Interviewer: What is the target?

Designer: A Vibrio glycosyltransferase, possibly just one domain of it. The site is an exposed strand and its neighboring helices and loops. All structures and binding effects here are computed, not measured.

Interviewer: The target sequence is: MIENKKVAVVIPCYRVSSQIEKVIDRIPSYVDMIYGVDDCCDQQSGKLVEEKYPQELVCVIYNEKNQGVGGAVVSGYKKAIDDGMDIVVKLDGDN

The starting binder is: QDLLIILDIDASNGGILGAQKDGRYLPYPKIDFDELDEEEALERANEETREVIREEFGDDAADVFDDFFNNLPDEIKKRFLDFLKNQ

Predicted complex (target, then binder):
């Protein structure tokens, strides 16, 4: 949280399991929530993230079908809005 | 709600580094890059883009942009710089 603003990060998680931890590790501590969007990944990238990070820090959203990077992140934006976030930062999961 | 900052590297999917309001990216600054080396050009790109964000969304959004921009991989920063030079 910066001043009175809630900050979220949205990360598309499609076939990025080897690099996603590096991306998350760079995220500043003032970020209130990280939304990982698993875009129907055949490598189960969302599960790997859920196993490594507590749900208080990282919320994984599973899309029912692959929508591509642009379409996948919309699920993350909607969740951030519903959770009352003020600022959203989209990062790629593949560094 | 407005999305204040989007740091995006995939220009082929219509996303680029920038900030959105009402689903549209804010205007990108027009910058004269003549006489600037790459490091100076990157700093100028950050500064001018950050000020567009500050004007629309205030100091907190601009500070978030600056912090995330400075932590981006060099290749991502170069793609953004190339975009600004070619718009």
């Amino acid at each position: 949280m910066i001043e009175n603003k809630k900050v979220a990060v949205v990360i598309p998680c499609y076939r990025v399991s080897s690099q996603i931890e590096k991306v998350i590790d760079r995220i500043p501590s003032y970020v209130d929530m990280i939304y990982g969007v698993d875009d129907c990944c055949d490598q189960q990238s969302g599960k790997l993230v859920e196993e490594k990070y507590p749900q208080e820090l990282v919320c994984v959203i599973y899309n029912e079908k692959n929508q591509g990077v642009g379409g996948a992140v919309v699920s993350g934006y909607k969740k951030a809005i519903d959770d009352g976030m003020d600022i959203v930062v989209k990062l790629d999961g593949d560094n | 709600q407005d999305l204040l900052i989007i740091l995006d590297i995939d220009a082929s999917n219509g996303g680029i580094l920038g900030a959105q309001k009402d689903g549209r990216y804010l205007p990108y600054p027009k910058i004269d890059f003549d006489e600037l080396d790459e490091e100076e050009a990157l700093e100028r790109a950050n500064e001018e883009t950050r000020e567009v964000i500050r004007e629309e969304f205030g100091d907190d959004a601009a500070d978030v942009f600056d912090d995330f921009f400075n932590n981006l991989p060099d290749e991502i920063k170069k793609r953004f710089l190339d975009f600004l030079k070619n718009q």

Each variant is compared with the template, the best design so far. In L7H/V64I, binder L7 packs on target V89 and bonds backbone to backbone with K90, while binder V64 rests on target I87. Does predicted affinity go up or down?

Designer: Down, and no reliable pose emerges. Polar histidine may suit the greasy V89 poorly, but either mutation could be responsible.

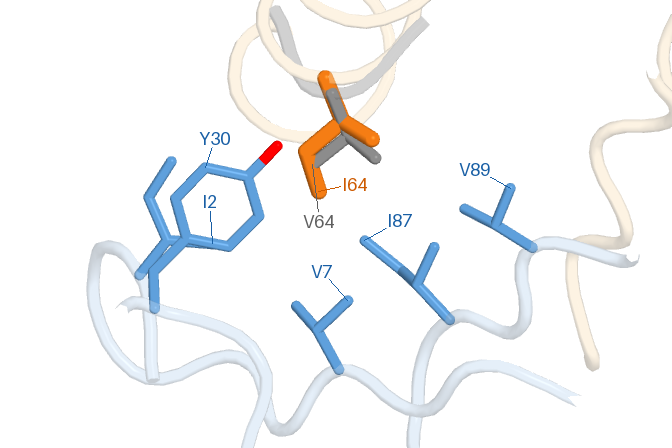
V64I near target I2, V7, Y30 and I87, with the old side chain gray, the new one orange and target residues blue. Each close-up shows one of several predicted models, with close polar atoms joined by dashes; the description keeps to bonds found in a majority of the models.

Interviewer: In I6Y/D60F/D67Y, I6 touches target Y77, D60 lies against I2, E3 and K5, and D67 hydrogen-bonds to Y30. Would this variant outcompete the template?

Designer: No, it is predicted to lose badly, with no trustworthy placement. Three new aromatic rings may be too bulky.

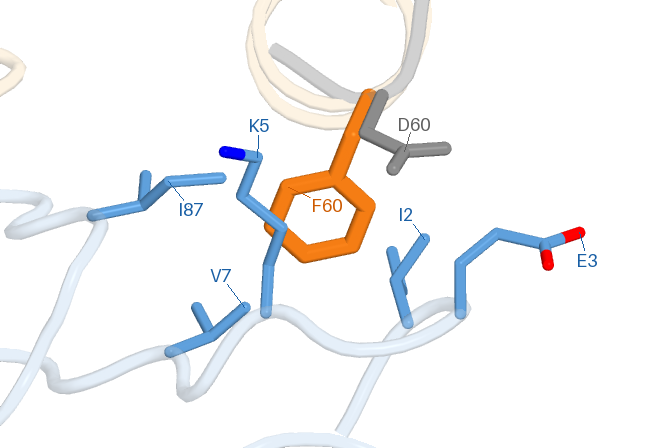
D60F near target I2, E3 and K5.

Interviewer: A61 only grazes target I87. Does A61M make the binder stickier?

Designer: No, much less sticky in the prediction, and the pose becomes uncertain. There is probably little room beyond alanine's methyl group.

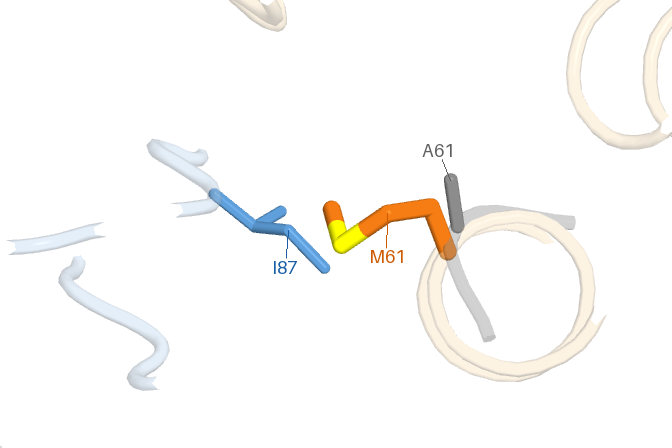
A61M beside target I87.

Interviewer: L7H/P73E replaces the leucine on target V89 and a loop proline touching N95. If built, would it beat the template?

Designer: Probably not; it is expected to fall short, without a settled pose. Both histidine variants lose, casting suspicion on L7H, though it never appears alone.

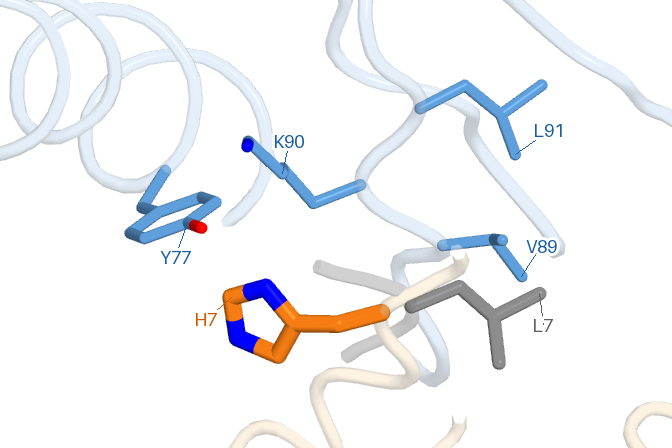
L7H near target V89, K90 and L91.

Interviewer: L7I/F68I changes that leucine and a helix phenylalanine contacting target V9, P28, Y30, V89 and L91. Is it predicted to strengthen or weaken binding?

Designer: To strengthen it greatly, making this the template. I7 forms backbone hydrogen bonds with target V88 and K90, and I68 packs on P28, V89 and L91. Binder I5 gains a backbone bond to target D86, while binder D10 and S12 reach K90. Isoleucine favors strands, and a smaller residue at 68 may let the two strands close together, but I can't divide the credit.

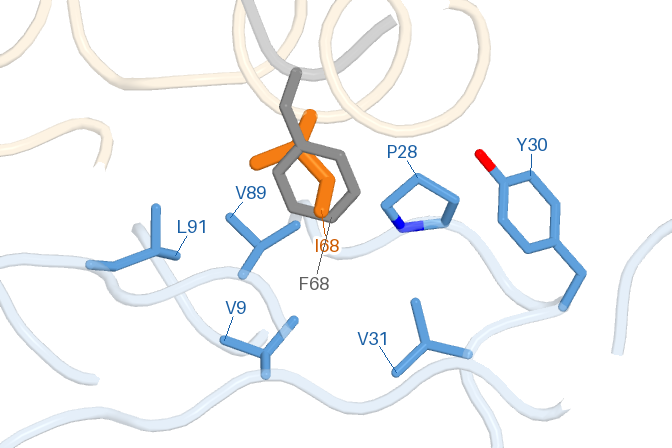
F68I near target P28, Y30, V89 and L91.

Interviewer: Q1 has no stable target contact in this template. Which way does Q1L push predicted affinity?

Designer: Down, even though the leucine touches target Y77, I81 and D86 through V88. The contacts don't explain the loss.

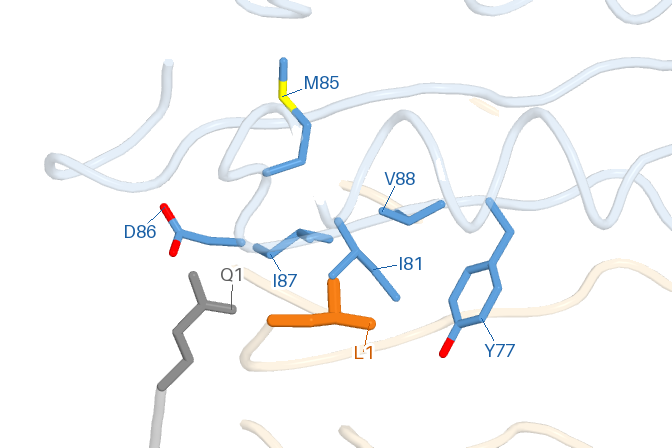
Q1L near target Y77, I81 and V88.

Interviewer: In I7Y/D8W/P73V, I7 pairs with the target strand, D8 forms a salt bridge with K90, and P73 touches V23. Would it outcompete the template?

Designer: No, it is expected to lose heavily, and no convincing complex forms. Two large rings might disrupt strand pairing, though the lost charge or proline could also matter.

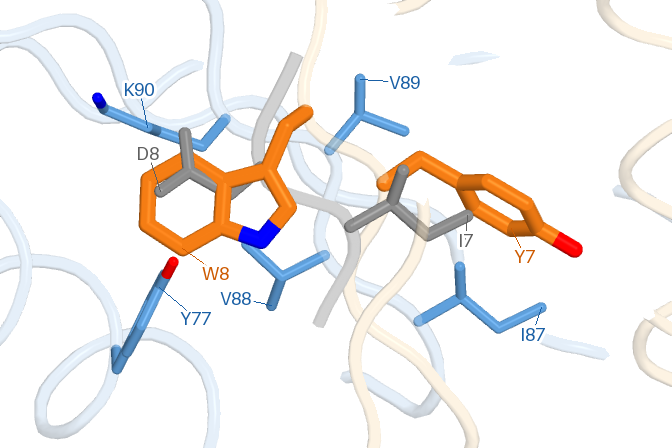
I7Y and D8W near target Y77, V89 and K90.

Interviewer: L72 packs against target L91. Does L72Y make the binder stickier?

Designer: No, far less sticky by the computation, with no dependable pose. Tyrosine's ring and hydroxyl probably fit badly in this hydrophobic spot.

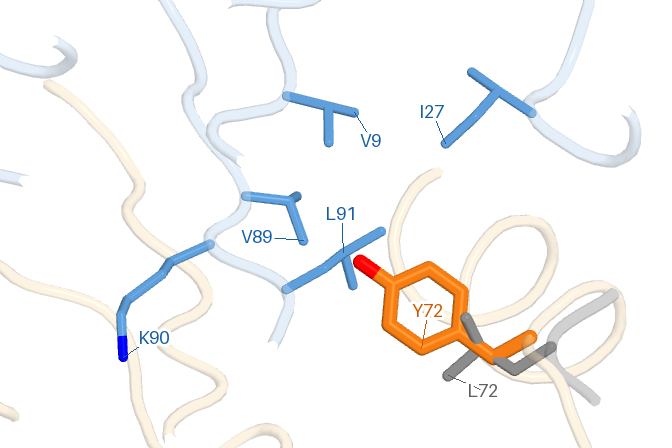
L72Y near target V9, V89 and L91.

Interviewer: I76 just brushes target Q19, V23 and D92. Would an I76Q variant beat the template?

Designer: Most likely, yes, by the prediction, and it becomes the template. Glutamine hydrogen-bonds to the backbone of target D92. Its amide seems to suit this polar edge, where isoleucine's side chain offers no such bond.

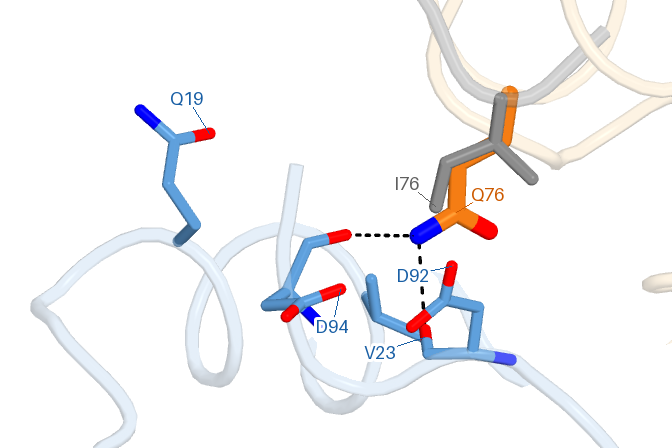
I76Q near target Q19, V23, D92 and D94.

Interviewer: I7E/A61G alters the residue paired with target V88 and K90, and the alanine grazing I87. Is binding predicted to strengthen or weaken?

Designer: To weaken sharply, leaving the placement unresolved. Glutamate brings charge toward a hydrophobic surface, and glycine can loosen a helix; either might do it.

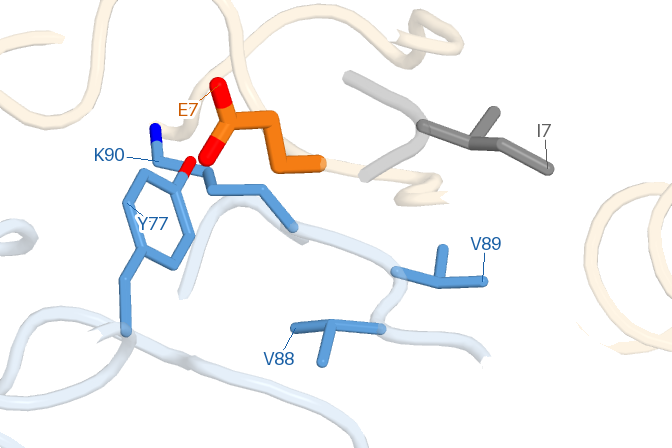
I7E near target V88, V89 and K90.

Interviewer: In L4P/A11P, L4 lies on target I81 and V88, while A11 has no lasting contact. Does predicted affinity rise or fall?

Designer: It rises, and both prolines enter the template. P4 keeps those contacts and adds target D86; P11 makes none consistently. Binder L3 now reaches target I81, and binder D8's salt bridge with K90 reappears. Prolines may stiffen the loops flanking the binder strand, though neither is tested alone.

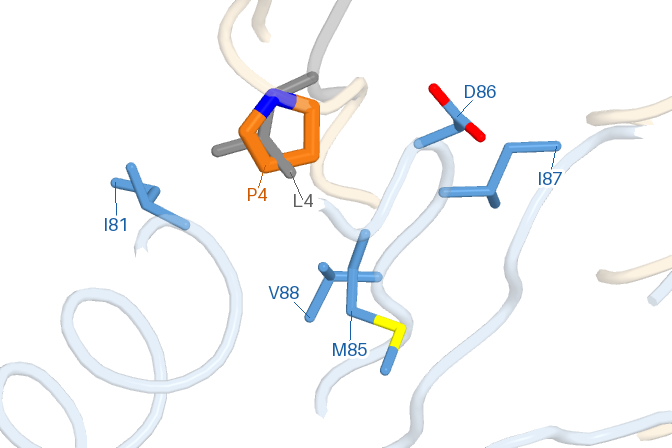
L4P near target I81, D86 and V88.

Interviewer: In D60Q/A61R/R79G, D60 and R79 form salt bridges with target K5 and D92 respectively, and A61 skims I87. Would it outcompete the template?

Designer: No, it is predicted to trail far behind, with no credible pose. Both charge pairs are removed, and arginine may crowd position 61, as methionine seemed to.

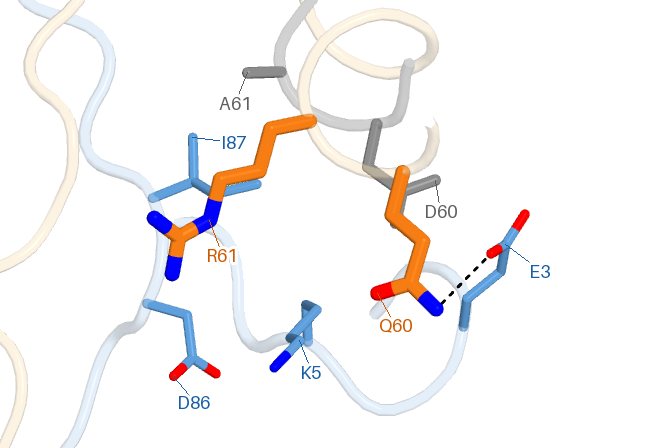
D60Q and A61R near target E3, K5 and I87.

Interviewer: D74 makes no steady contact with the target. Does D74E make the binder stickier?

Designer: No, about equally sticky as modelled, so the template stands. Glutamate keeps the charge and finds no partner either.

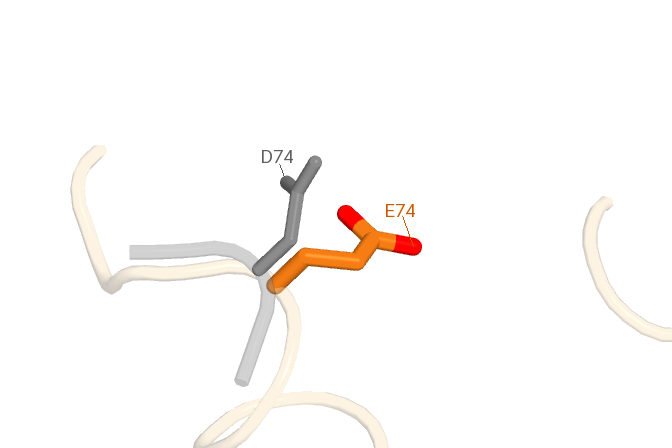
D74E, with no target residue close enough to show.

Interviewer: A45, in the binder's first helix, also lacks a steady contact. Would A45L beat the template?

Designer: Probably not; they are predicted to be even, and alanine stays. Leucine remains off the interface. Binder I7 picks up packing on target V89, without evident benefit.

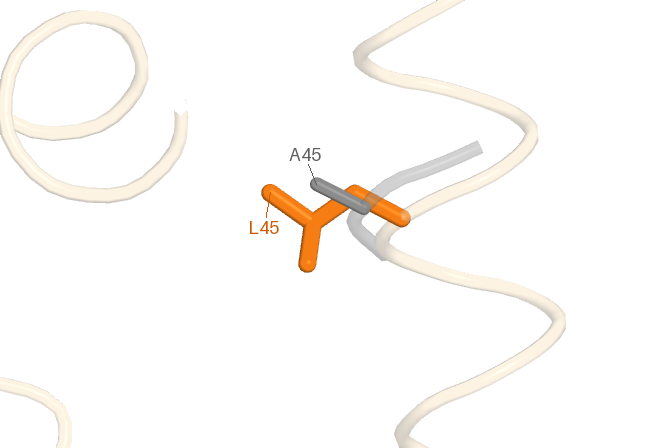
A45L, with no target residue nearby.

Interviewer: In D8V/N13V, D8 packs on target K90 and pairs with its charge, while N13 has no regular contact. Is binding predicted to strengthen or weaken?

Designer: To weaken. V8 still touches K90 but cannot form the salt bridge, and V13 stays out of contact. The lost charge is a plausible cause, though N13V may contribute.

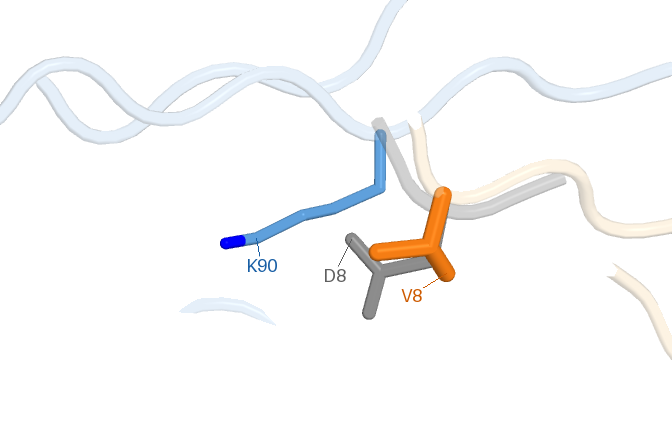
D8V beside target K90.

Interviewer: Take I7E alone, where isoleucine's backbone bonds to target V88 and K90. Does predicted affinity move up or down?

Designer: Far down, with no reliable pose. So this mutation suffices without A61G. Glutamate could make the same backbone bonds in principle, which points to its side chain: probably a charge poorly tolerated near target V89, and a weaker preference for strands.

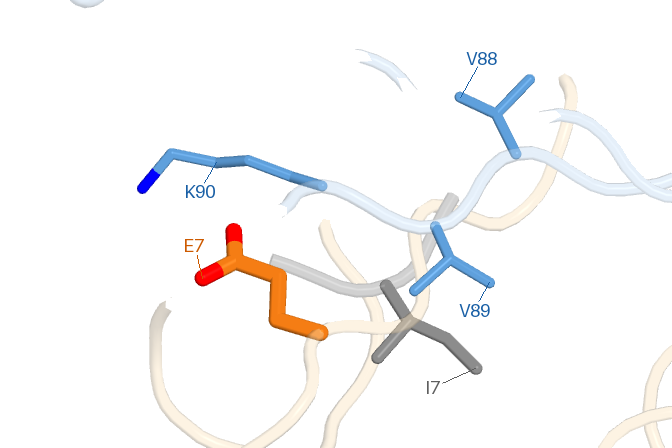
I7E beside target V88, V89 and K90.

Interviewer: In I5V/N46D/T49I, I5 has backbone bonds to target D86 and V88, while N46 and T49 have no steady contacts. Would it outcompete the template?

Designer: Yes, in the prediction it would, and it takes over. V5 keeps both bonds, and D46 and I49 stay off the interface. Binder I7 now packs on target V89, P11 reaches D92, and N13 hydrogen-bonds to K90, although D8 loses its salt bridge. The strand may sit slightly differently, but no single mutation can be credited.

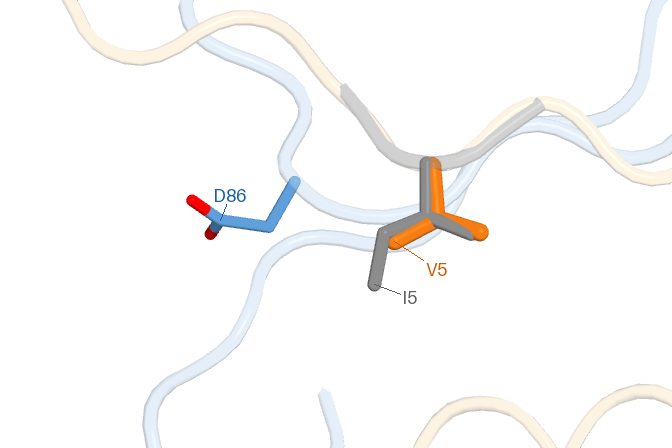
I5V beside target D86.

Interviewer: Which design is best overall?

Designer: That last variant, carrying L4P/I5V/L7I/A11P/N46D/T49I/F68I/I76Q. It is predicted to bind far better than the start, with a confidently modelled interface. Its sequence is: QDLPVIIDIDPSNGGILGAQKDGRYLPYPKIDFDELDEEEALERADEEIREVIREEFGDDAADVFDDIFNNLPDEQKKRFLDFLKNQ

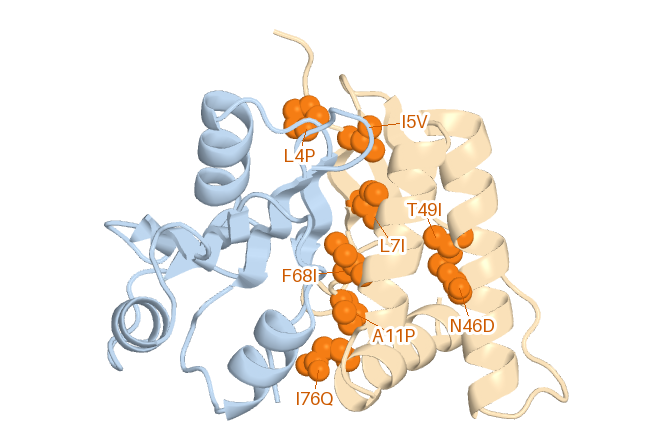
The final complex, with the target pale blue, the binder pale orange and side chains that differ from the start as orange spheres.

Interviewer: What does this target want from a binder?

Designer: The predictions favor a strand pairing with target D86, V88 and K90 through binder V5, I7 and I9, all branched hydrophobic residues, with I6 against target Y77. Beside it, nonaromatic hydrophobic side chains at binder 64, 68 and 72 cover the surface around target I87, V89 and L91.

Around the rim, they favor matched polar groups: binder D10 and N13 with target K90, D60 with K5, D67 with Y30, and Q76 and R79 with D92. Many of these are supported by modelled contacts rather than isolated mutations.

They argue against glutamate at binder 7, tyrosine at 72 and methionine at 61, and more tentatively against rings at 7 or removing the rim's charges. Extra contact alone, as with leucine at 1, need not improve predicted binding.